# Mutations at the interface of a nanobody with a Hymenobacter ASCH domain-containing protein

The nanobody covers a mixed surface on its target, an ASCH domain-containing protein from Hymenobacter. Helices and strands supply several phenylalanines and alanines, interspersed with acidic side chains, while arginines, glutamines and an asparagine offer further polar partners.

Target sequence: MVLGFNEAFIPAIVAGTKIHTIRAGQRWQAGVVAQFCARAQQPDCYEFWGPRPIVRVQAVELTATELRIDGRRLEPAELLALAQADGFAVAAELLAFFADQPLPFHAQLLHWTDHRY

Starting nanobody sequence: EVQLLESGGGEVQPGGSLRLSCAASGFTFSTAHMSWYRQAPGKQREWVSHIGGSGSTIYAESVKGRFTISRDNAKNTLYLQMSSLRAEDTAVYYCARFTYSGGDYIDVWGQGTLVTVKP

Folding the sequences together gives this model.
Amino acid sequence: MVLGFNEAFIPAIVAGTKIHTIRAGQRWQAGVVAQFCARAQQPDCYEFWGPRPIVRVQAVELTATELRIDGRRLEPAELLALAQADGFAVAAELLAFFADQPLPFHAQLLHWTDHRY
Amino acid sequence: EVQLLESGGGEVQPGGSLRLSCAASGFTFSTAHMSWYRQAPGKQREWVSHIGGSGSTIYAESVKGRFTISRDNAKNTLYLQMSSLRAEDTAVYYCARFTYSGGDYIDVWGQGTLVTVKP
Repeated sequence: MVLGFNEAFIPAIVAGTKIHTIRAGQRWQAGVVAQFCARAQQPDCYEFWGPRPIVRVQAVELTATELRIDGRRLEPAELLALAQADGFAVAAELLAFFADQPLPFHAQLLHWTDHRY
Repeated sequence: EVQLLESGGGEVQPGGSLRLSCAASGFTFSTAHMSWYRQAPGKQREWVSHIGGSGSTIYAESVKGRFTISRDNAKNTLYLQMSSLRAEDTAVYYCARFTYSGGDYIDVWGQGTLVTVKP
């Protein structure tokens, strides 16, 4: 399956500082091989990283002020760590990024490392 | 409705400078993730730079040290300061908003502004 990213995230993905991504719905499952692509919705789509499995999927629920992973509310320090590992500078940036979605926003956290929350 | 209007393009000599502007409306600009892209004639579109919602900046390797992305939230305006311009910087430059919509990450594009660096 194609997993599309903005090119701005590529350095963090390749360096191993962005280790997961948030995608709406429930269409992903562990073991699915993801193709890491830029410009996924365009004719000039290209792979920037070799294909690899999604090793873990966790349920995400976001509100304006909190994030839950598999039903557990994350504490502020853990939420900051999640936001930074998802490629955001701080927790407020992550929450604001999804603020235009119908809240609560239901999604999946797709892991390509062994990290979990 | 989201609108992105680029301006400031033109002709310059090699080694010259230009500042591009992108006037934004129809969304909360102050926390938006914004990018510049460019497309040279007959080439694929190329990412140039990105500024995150909290002000962090990232550059493509080909423009590091020569281009500076910035924003003025009071004016809802994104900037690209270009210096030490080269012939290979000739392109239409596009402002884009990076956002999540319709179940995926997308870019919403402006109309573009032409930059020509004379040979």

Residues are numbered sequentially along each chain, not by an antibody convention. All structures and effects on binding are a prediction model's presumably reasonable estimates, and none is measured.

In the starting complex, the binder's CDR1 and CDR2 lie near target E93, CDR3 reaches target R23, F97 and F98, and framework residues meet target N6, E7, A8 and R39. Each round mutates the parent, the best design so far, and is compared with it.

## Round 1: Y100->T/I106->V

The CDR3 double mutant Y100->T/I106->V scores far below the parent. Binder Y100 normally lies among target A24, F97, F98, Q101 and F105 and hydrogen-bonds to the A24 backbone, whereas binder I106 only grazes target Q41. The variant cannot be placed reliably on the target. Loss of the tyrosine is the likelier cause, although the two mutations are not separated.

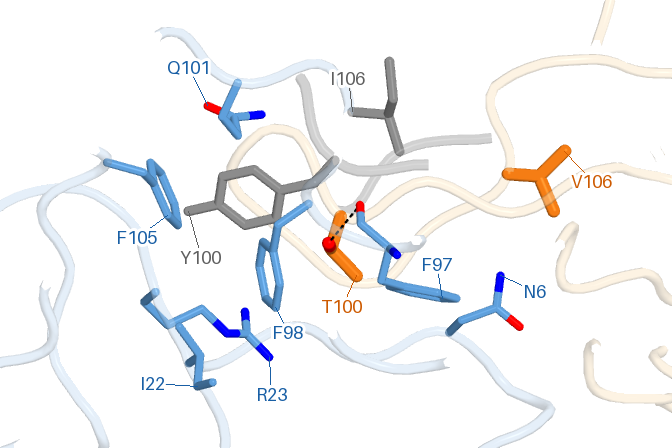
Y100->T/I106->V near target R23, F97, F98 and F105, with old side chains in gray, new ones in orange and target residues in blue. Here and below, any dashes link polar atoms that lie close in one sampled model; only those that persist from model to model count as bonds in the text.

## Round 2: R97->S/Y100->H

With R97->S/Y100->H, predicted affinity is far lower. Serine cannot form the salt bridge that binder R97 makes with target D100, and histidine is shorter and more polar than the tyrosine it replaces. No dependable binding geometry emerges, and either mutation could be responsible.

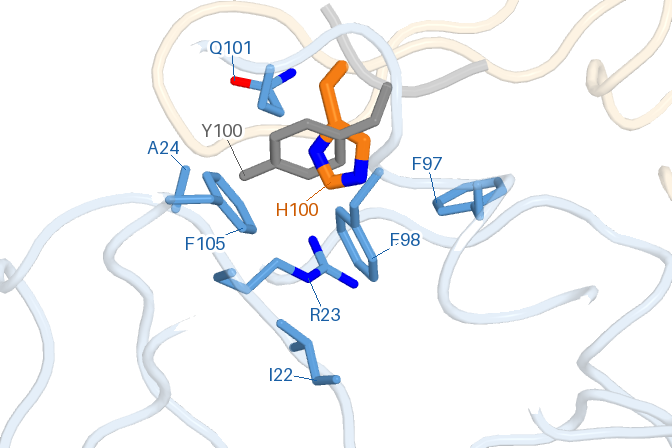
Y100->H beside target A24, F97, F98 and Q101.

## Round 3: Y100->L

Y100->L alone makes the nanobody far less likely to bind, by the model. Leucine is hydrophobic but has neither a ring to set against the target phenylalanines nor a hydroxyl for the target A24 backbone. The complex is again uncertain, suggesting that hydrophobicity is not enough at this position.

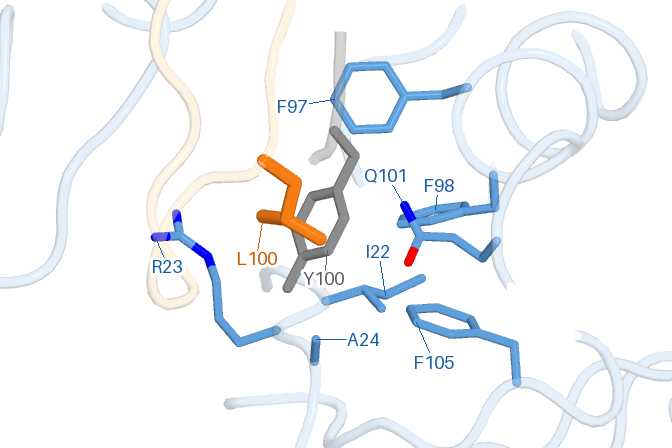
Y100->L with target A24, F97, F98 and F105.

## Round 4: T99->I

T99->I scores about level with the parent and is not kept. Both side chains merely brush target F97, which probably explains the tolerance. New contacts elsewhere, including a hydrogen bond from binder S56 to target E93, bring no clear advantage.

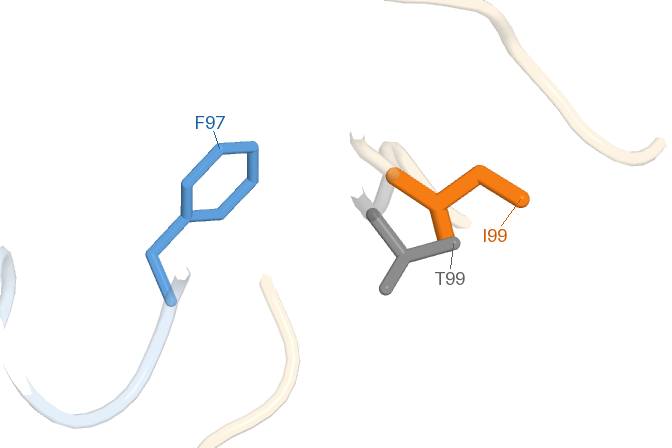
T99->I next to target F97.

## Round 5: G53->Y/I58->F

The CDR2 pair G53->Y/I58->F gives a predicted loss. Tyrosine lies along target A92, E93 and A96, but the glycine's backbone hydrogen bond to E93 disappears. At binder position 58, phenylalanine gives up the isoleucine's contact with target A8 and finds no stable replacement. Either change may outweigh the added packing.

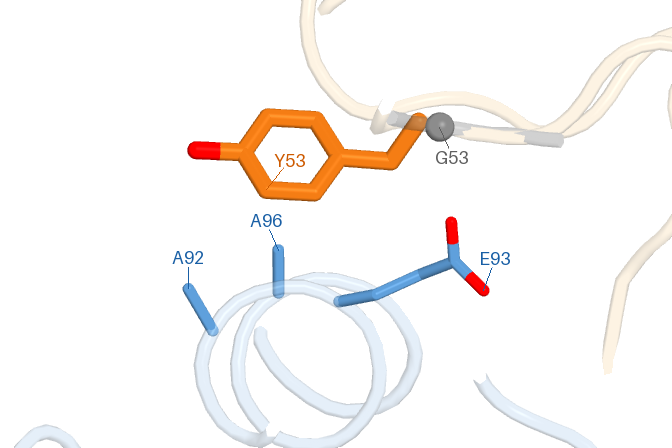
G53->Y alongside target A92, E93 and A96.

## Round 6: Y105->P

The Y105->P variant is predicted to bind more weakly. This CDR3 tyrosine hydrogen-bonds to the target I22 backbone and rests against target R23, F97 and F98, while proline reaches only target G4 and R23. Binder Y100 also loses its hold on target A24, so the disturbance seems to spread along the loop, despite a new salt bridge from binder D104 to target R27.

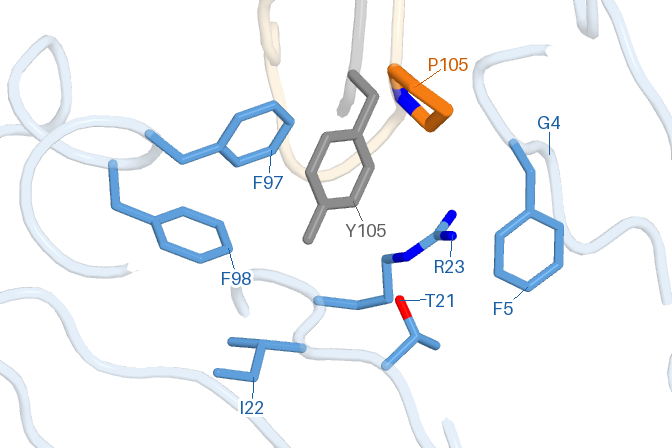
Y105->P among target G4, I22, R23, F97 and F98.

## Round 7: H50->F

H50->F, in CDR2, scores below the parent. Either ring contacts target A8, and the only contact lost is the packing of binder Y100 against target Q101. The contacts offer no clear explanation.

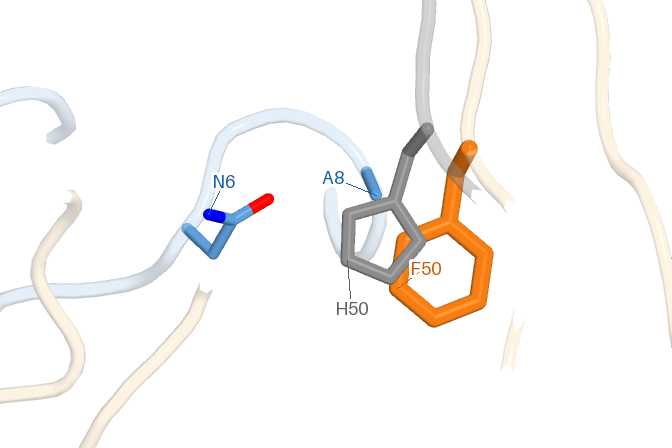
H50->F near target N6 and A8.

## Round 8: Y105->N

Predicted affinity is lower with Y105->N. Asparagine hydrogen-bonds to target Q41 but abandons the tyrosine's contacts with target I22, R23, F97 and F98, and binder D107 loses its bond to target N6. Together with the proline result, this suggests that the position needs a large ring able to reach the target phenylalanines.

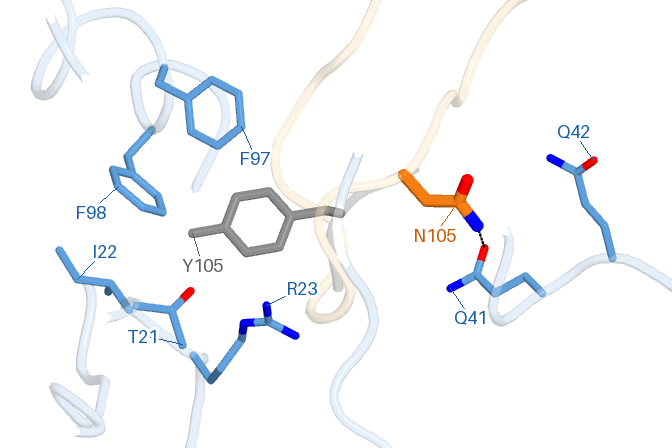
Y105->N with target I22, R23, Q41 and F97.

## Round 9: D107->W

By the model, D107->W is less likely to bind. The CDR3 aspartate's hydrogen bond to target N6 gives way to packing against target F5, N6 and R39. Meanwhile, binder Y100 leaves target F97 and binder Y105 leaves target F98. The bulky indole may gain its contacts at the expense of both tyrosines.

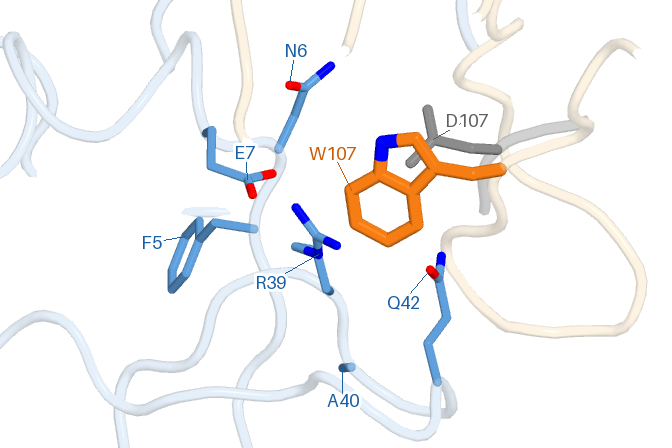
D107->W beside target F5, N6 and R39.

## Round 10: F98->L/G103->D

F98->L/G103->D brings a large predicted gain and replaces the starting design as the parent. In CDR3, leucine keeps the phenylalanine's contacts with target N6, F9 and F97, perhaps with less crowding. Aspartate puts a negative charge at the fringe of target R23 and R27, where glycine has no lasting contact. Binder G53 loses its backbone bond to target E93. This round alone cannot divide the credit between the mutations.

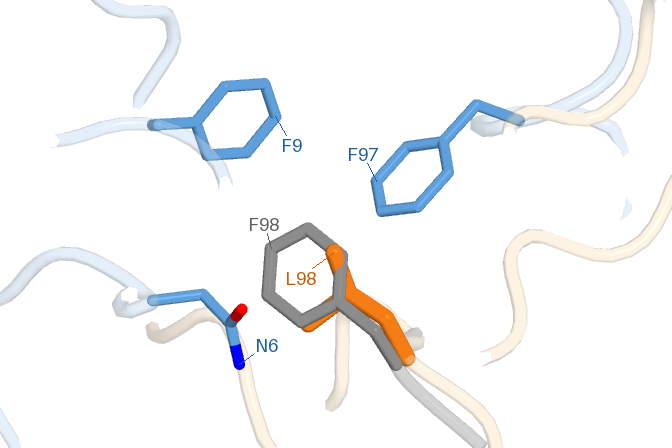
Binder F98->L against target N6, F9 and F97.

## Round 11: H33->F

H33->F, in CDR1, scores below the new parent. Histidine touches target F88, E93 and F97, whereas phenylalanine retains only F88 and E93. Binder Y105 also exchanges its bond to the target I22 backbone for one to target T21 and separates from target F98. The larger ring appears to fit less well in this setting.

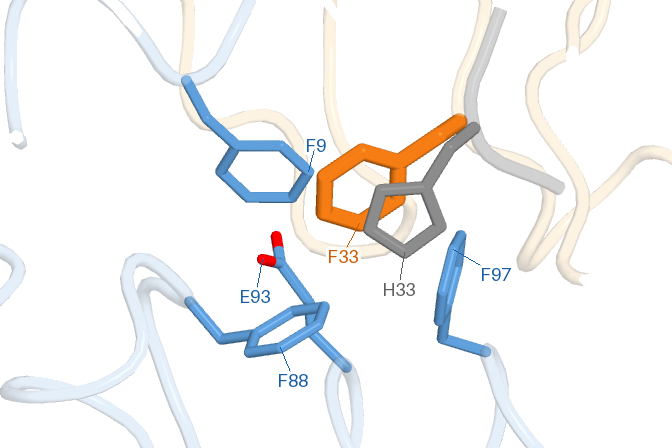
H33->F near target F88, E93 and F97.

## Round 12: G53->P

The G53->P variant is predicted to bind more tightly and is carried forward. Proline sits against target E93, which glycine scarcely reaches in the parent. Binder S56 gains a hydrogen bond to that glutamate, and binder H33 gains one to its backbone. A stiffer CDR2 may organize these contacts well enough to offset several losses, including the salt bridge from binder D104 to target R23.

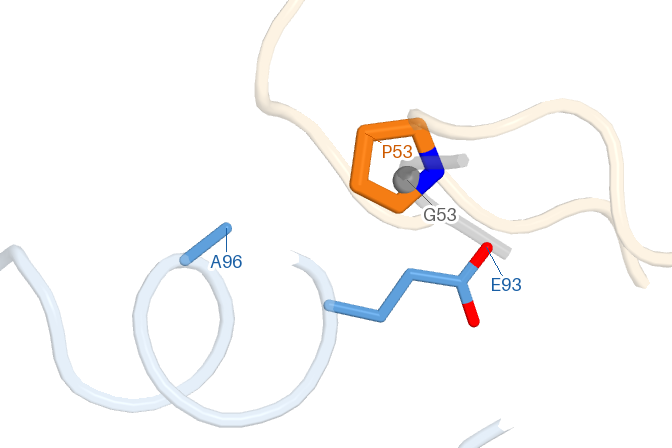
G53->P beside target E93 and A96.

## Round 13: P53->R/D103->I

P53->R/D103->I produces a large predicted loss. It removes both the proline resting on target E93 and the salt bridge that binder D103 now forms with target R27. Arginine could in principle pair with the glutamate, but the model finds no trustworthy arrangement of the complex, and the cost of each mutation remains unknown.

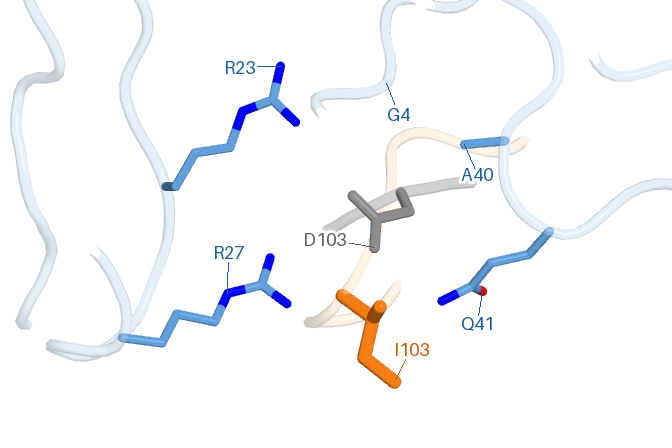
D103->I, overlaid on the parent's pose, near target R23, R27 and Q41.

## Round 14: L98->F

The reversion L98->F lowers predicted affinity. Phenylalanine contacts target N6, F9 and F97, where leucine in this parent contacts only N6. However, binder S54 loses a hydrogen bond to target E93, binder Y100 its packing against target Q101, and binder D103 its salt bridge to target R27. Leucine thus contributes in its own right, possibly by letting the surrounding loops settle better.

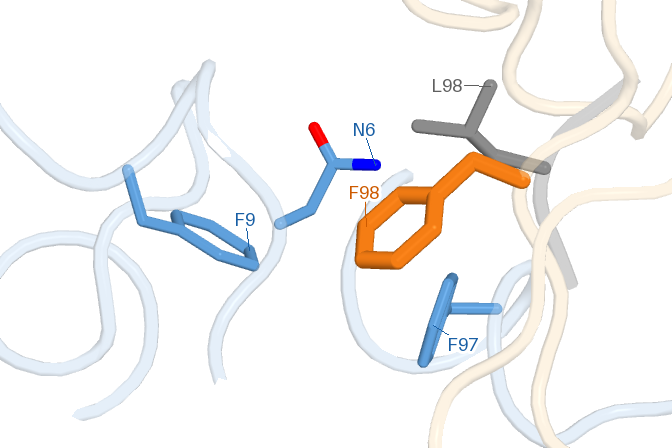
L98->F with target N6, F9 and F97.

## Round 15: H33->F

On the current parent, H33->F gives higher predicted affinity and is retained. Phenylalanine forfeits the histidine's bond to the target E93 backbone but touches target A96 as well as F88, E93 and F97. Binder I58 reaches target P11, binder Y105 reaches target G4, and the binder G102 backbone bonds to target Q101, although binder Y100 leaves target F105.

The parents here and in round 11 differ only by G53->P, so the benefit depends on that proline, which may position the interface to accept the larger ring.

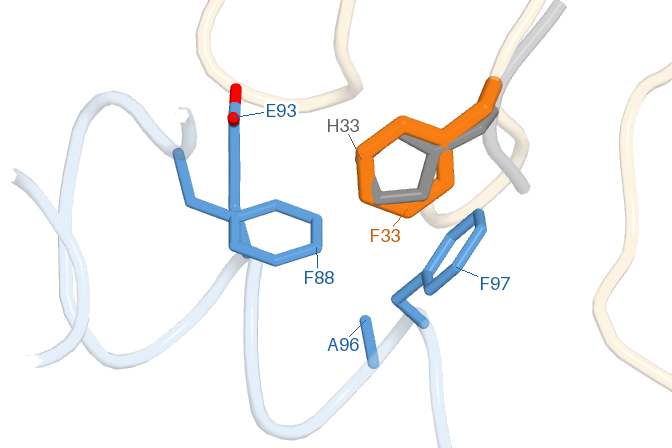
H33->F among target F88, E93, A96 and F97.

## Round 16: L98->V

L98->V scores below the updated parent. Leucine here spans target N6 and F97, but valine touches only N6, presumably because it is shorter. The contacts of binder G102 with target Q101 and binder Y105 with target G4 also vanish.

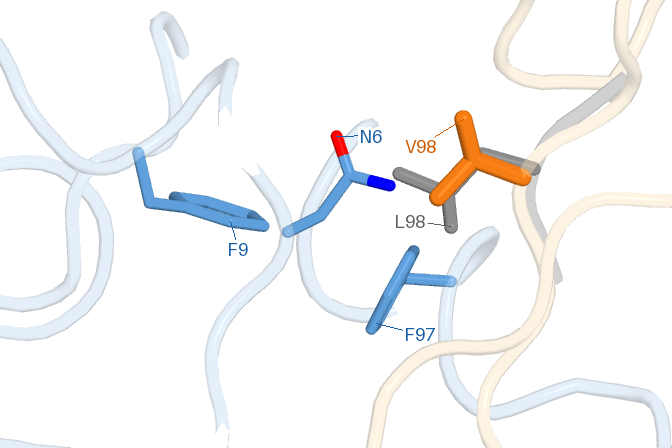
L98->V near target N6, F9 and F97.

## Round 17: L98->T

Weaker binding is predicted for L98->T. Threonine adds a hydrogen bond to target N6 but, like valine, misses target F97. The same binder G102 and Y105 contacts are lost, along with that of binder I58 with target P11. The polar bond apparently cannot replace leucine's hydrophobic reach.

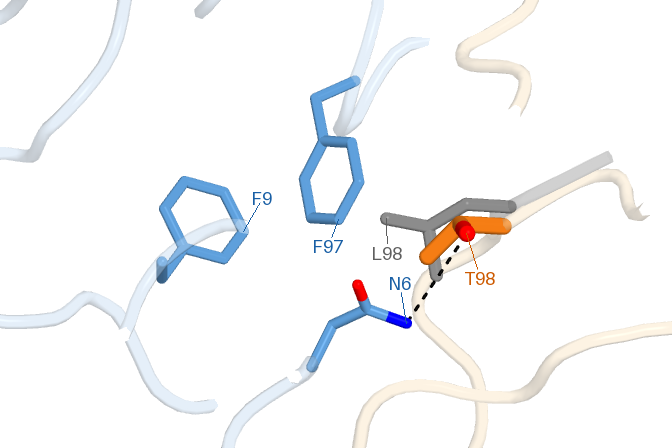
L98->T beside target N6, F9 and F97.

## Round 18: L98->F

L98->F, now in the presence of binder F33, scores far below the parent. The ring adds target F9 to leucine's contacts, and binder D104 regains its salt bridge to target R23. Yet binder F33 parts from target A96, and binder W47 and I58 from target P11. Extra bulk may shift the nanobody, though the contacts do not fully explain so large a drop.

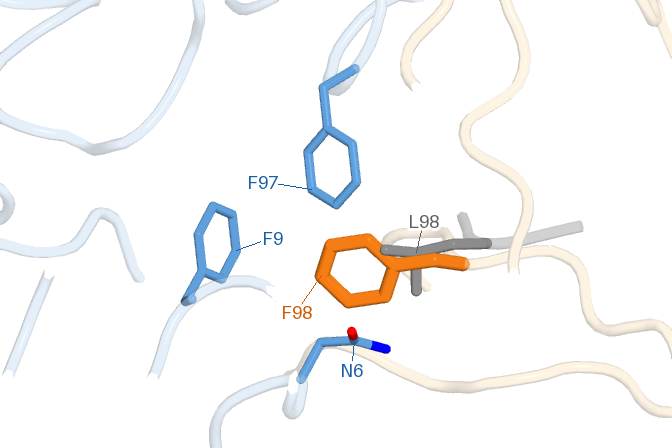
L98->F against target N6, F9 and F97.

## The final design

The best design comes from round 15, carries H33->F/G53->P/F98->L/G103->D and scores far above the start, with a confidently predicted interface.

Final sequence: EVQLLESGGGEVQPGGSLRLSCAASGFTFSTAFMSWYRQAPGKQREWVSHIGPSGSTIYAESVKGRFTISRDNAKNTLYLQMSSLRAEDTAVYYCARLTYSGDDYIDVWGQGTLVTVKP

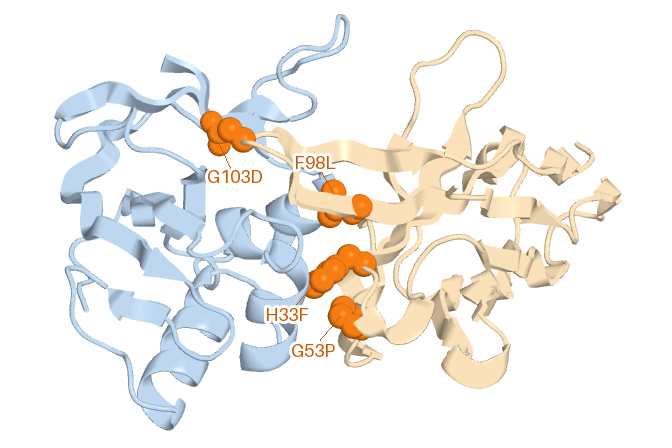
The whole final complex, with the target in pale blue, the binder in pale orange and side chains that differ from the start as orange spheres.

## What this target wants from a binder

The predictions favor tyrosines at binder positions 100 and 105, where they combine hydrogen bonding with aromatic packing around target R23 and F97. At binder position 98 they favor leucine, seemingly long enough to span target N6 and F97 without phenylalanine's bulk. Near target E93, they prefer proline at binder position 53 and, once it is present, phenylalanine at 33.

Polar contacts surround this core. Binder R97 and D103 pair with target D100 and R27, respectively, binder S54 and S56 bond to target E93, and binder Y37 and D107 bond to target N6. These look worth preserving, although only D107 is tested alone.

The predictions argue against smaller replacements for either CDR3 tyrosine above, short or aromatic side chains at binder position 98, phenylalanine at 50 and tryptophan at 107. Extra local contacts can coincide with lower predicted affinity, so the favored side chain is one that fits while leaving the rest of the interface well seated.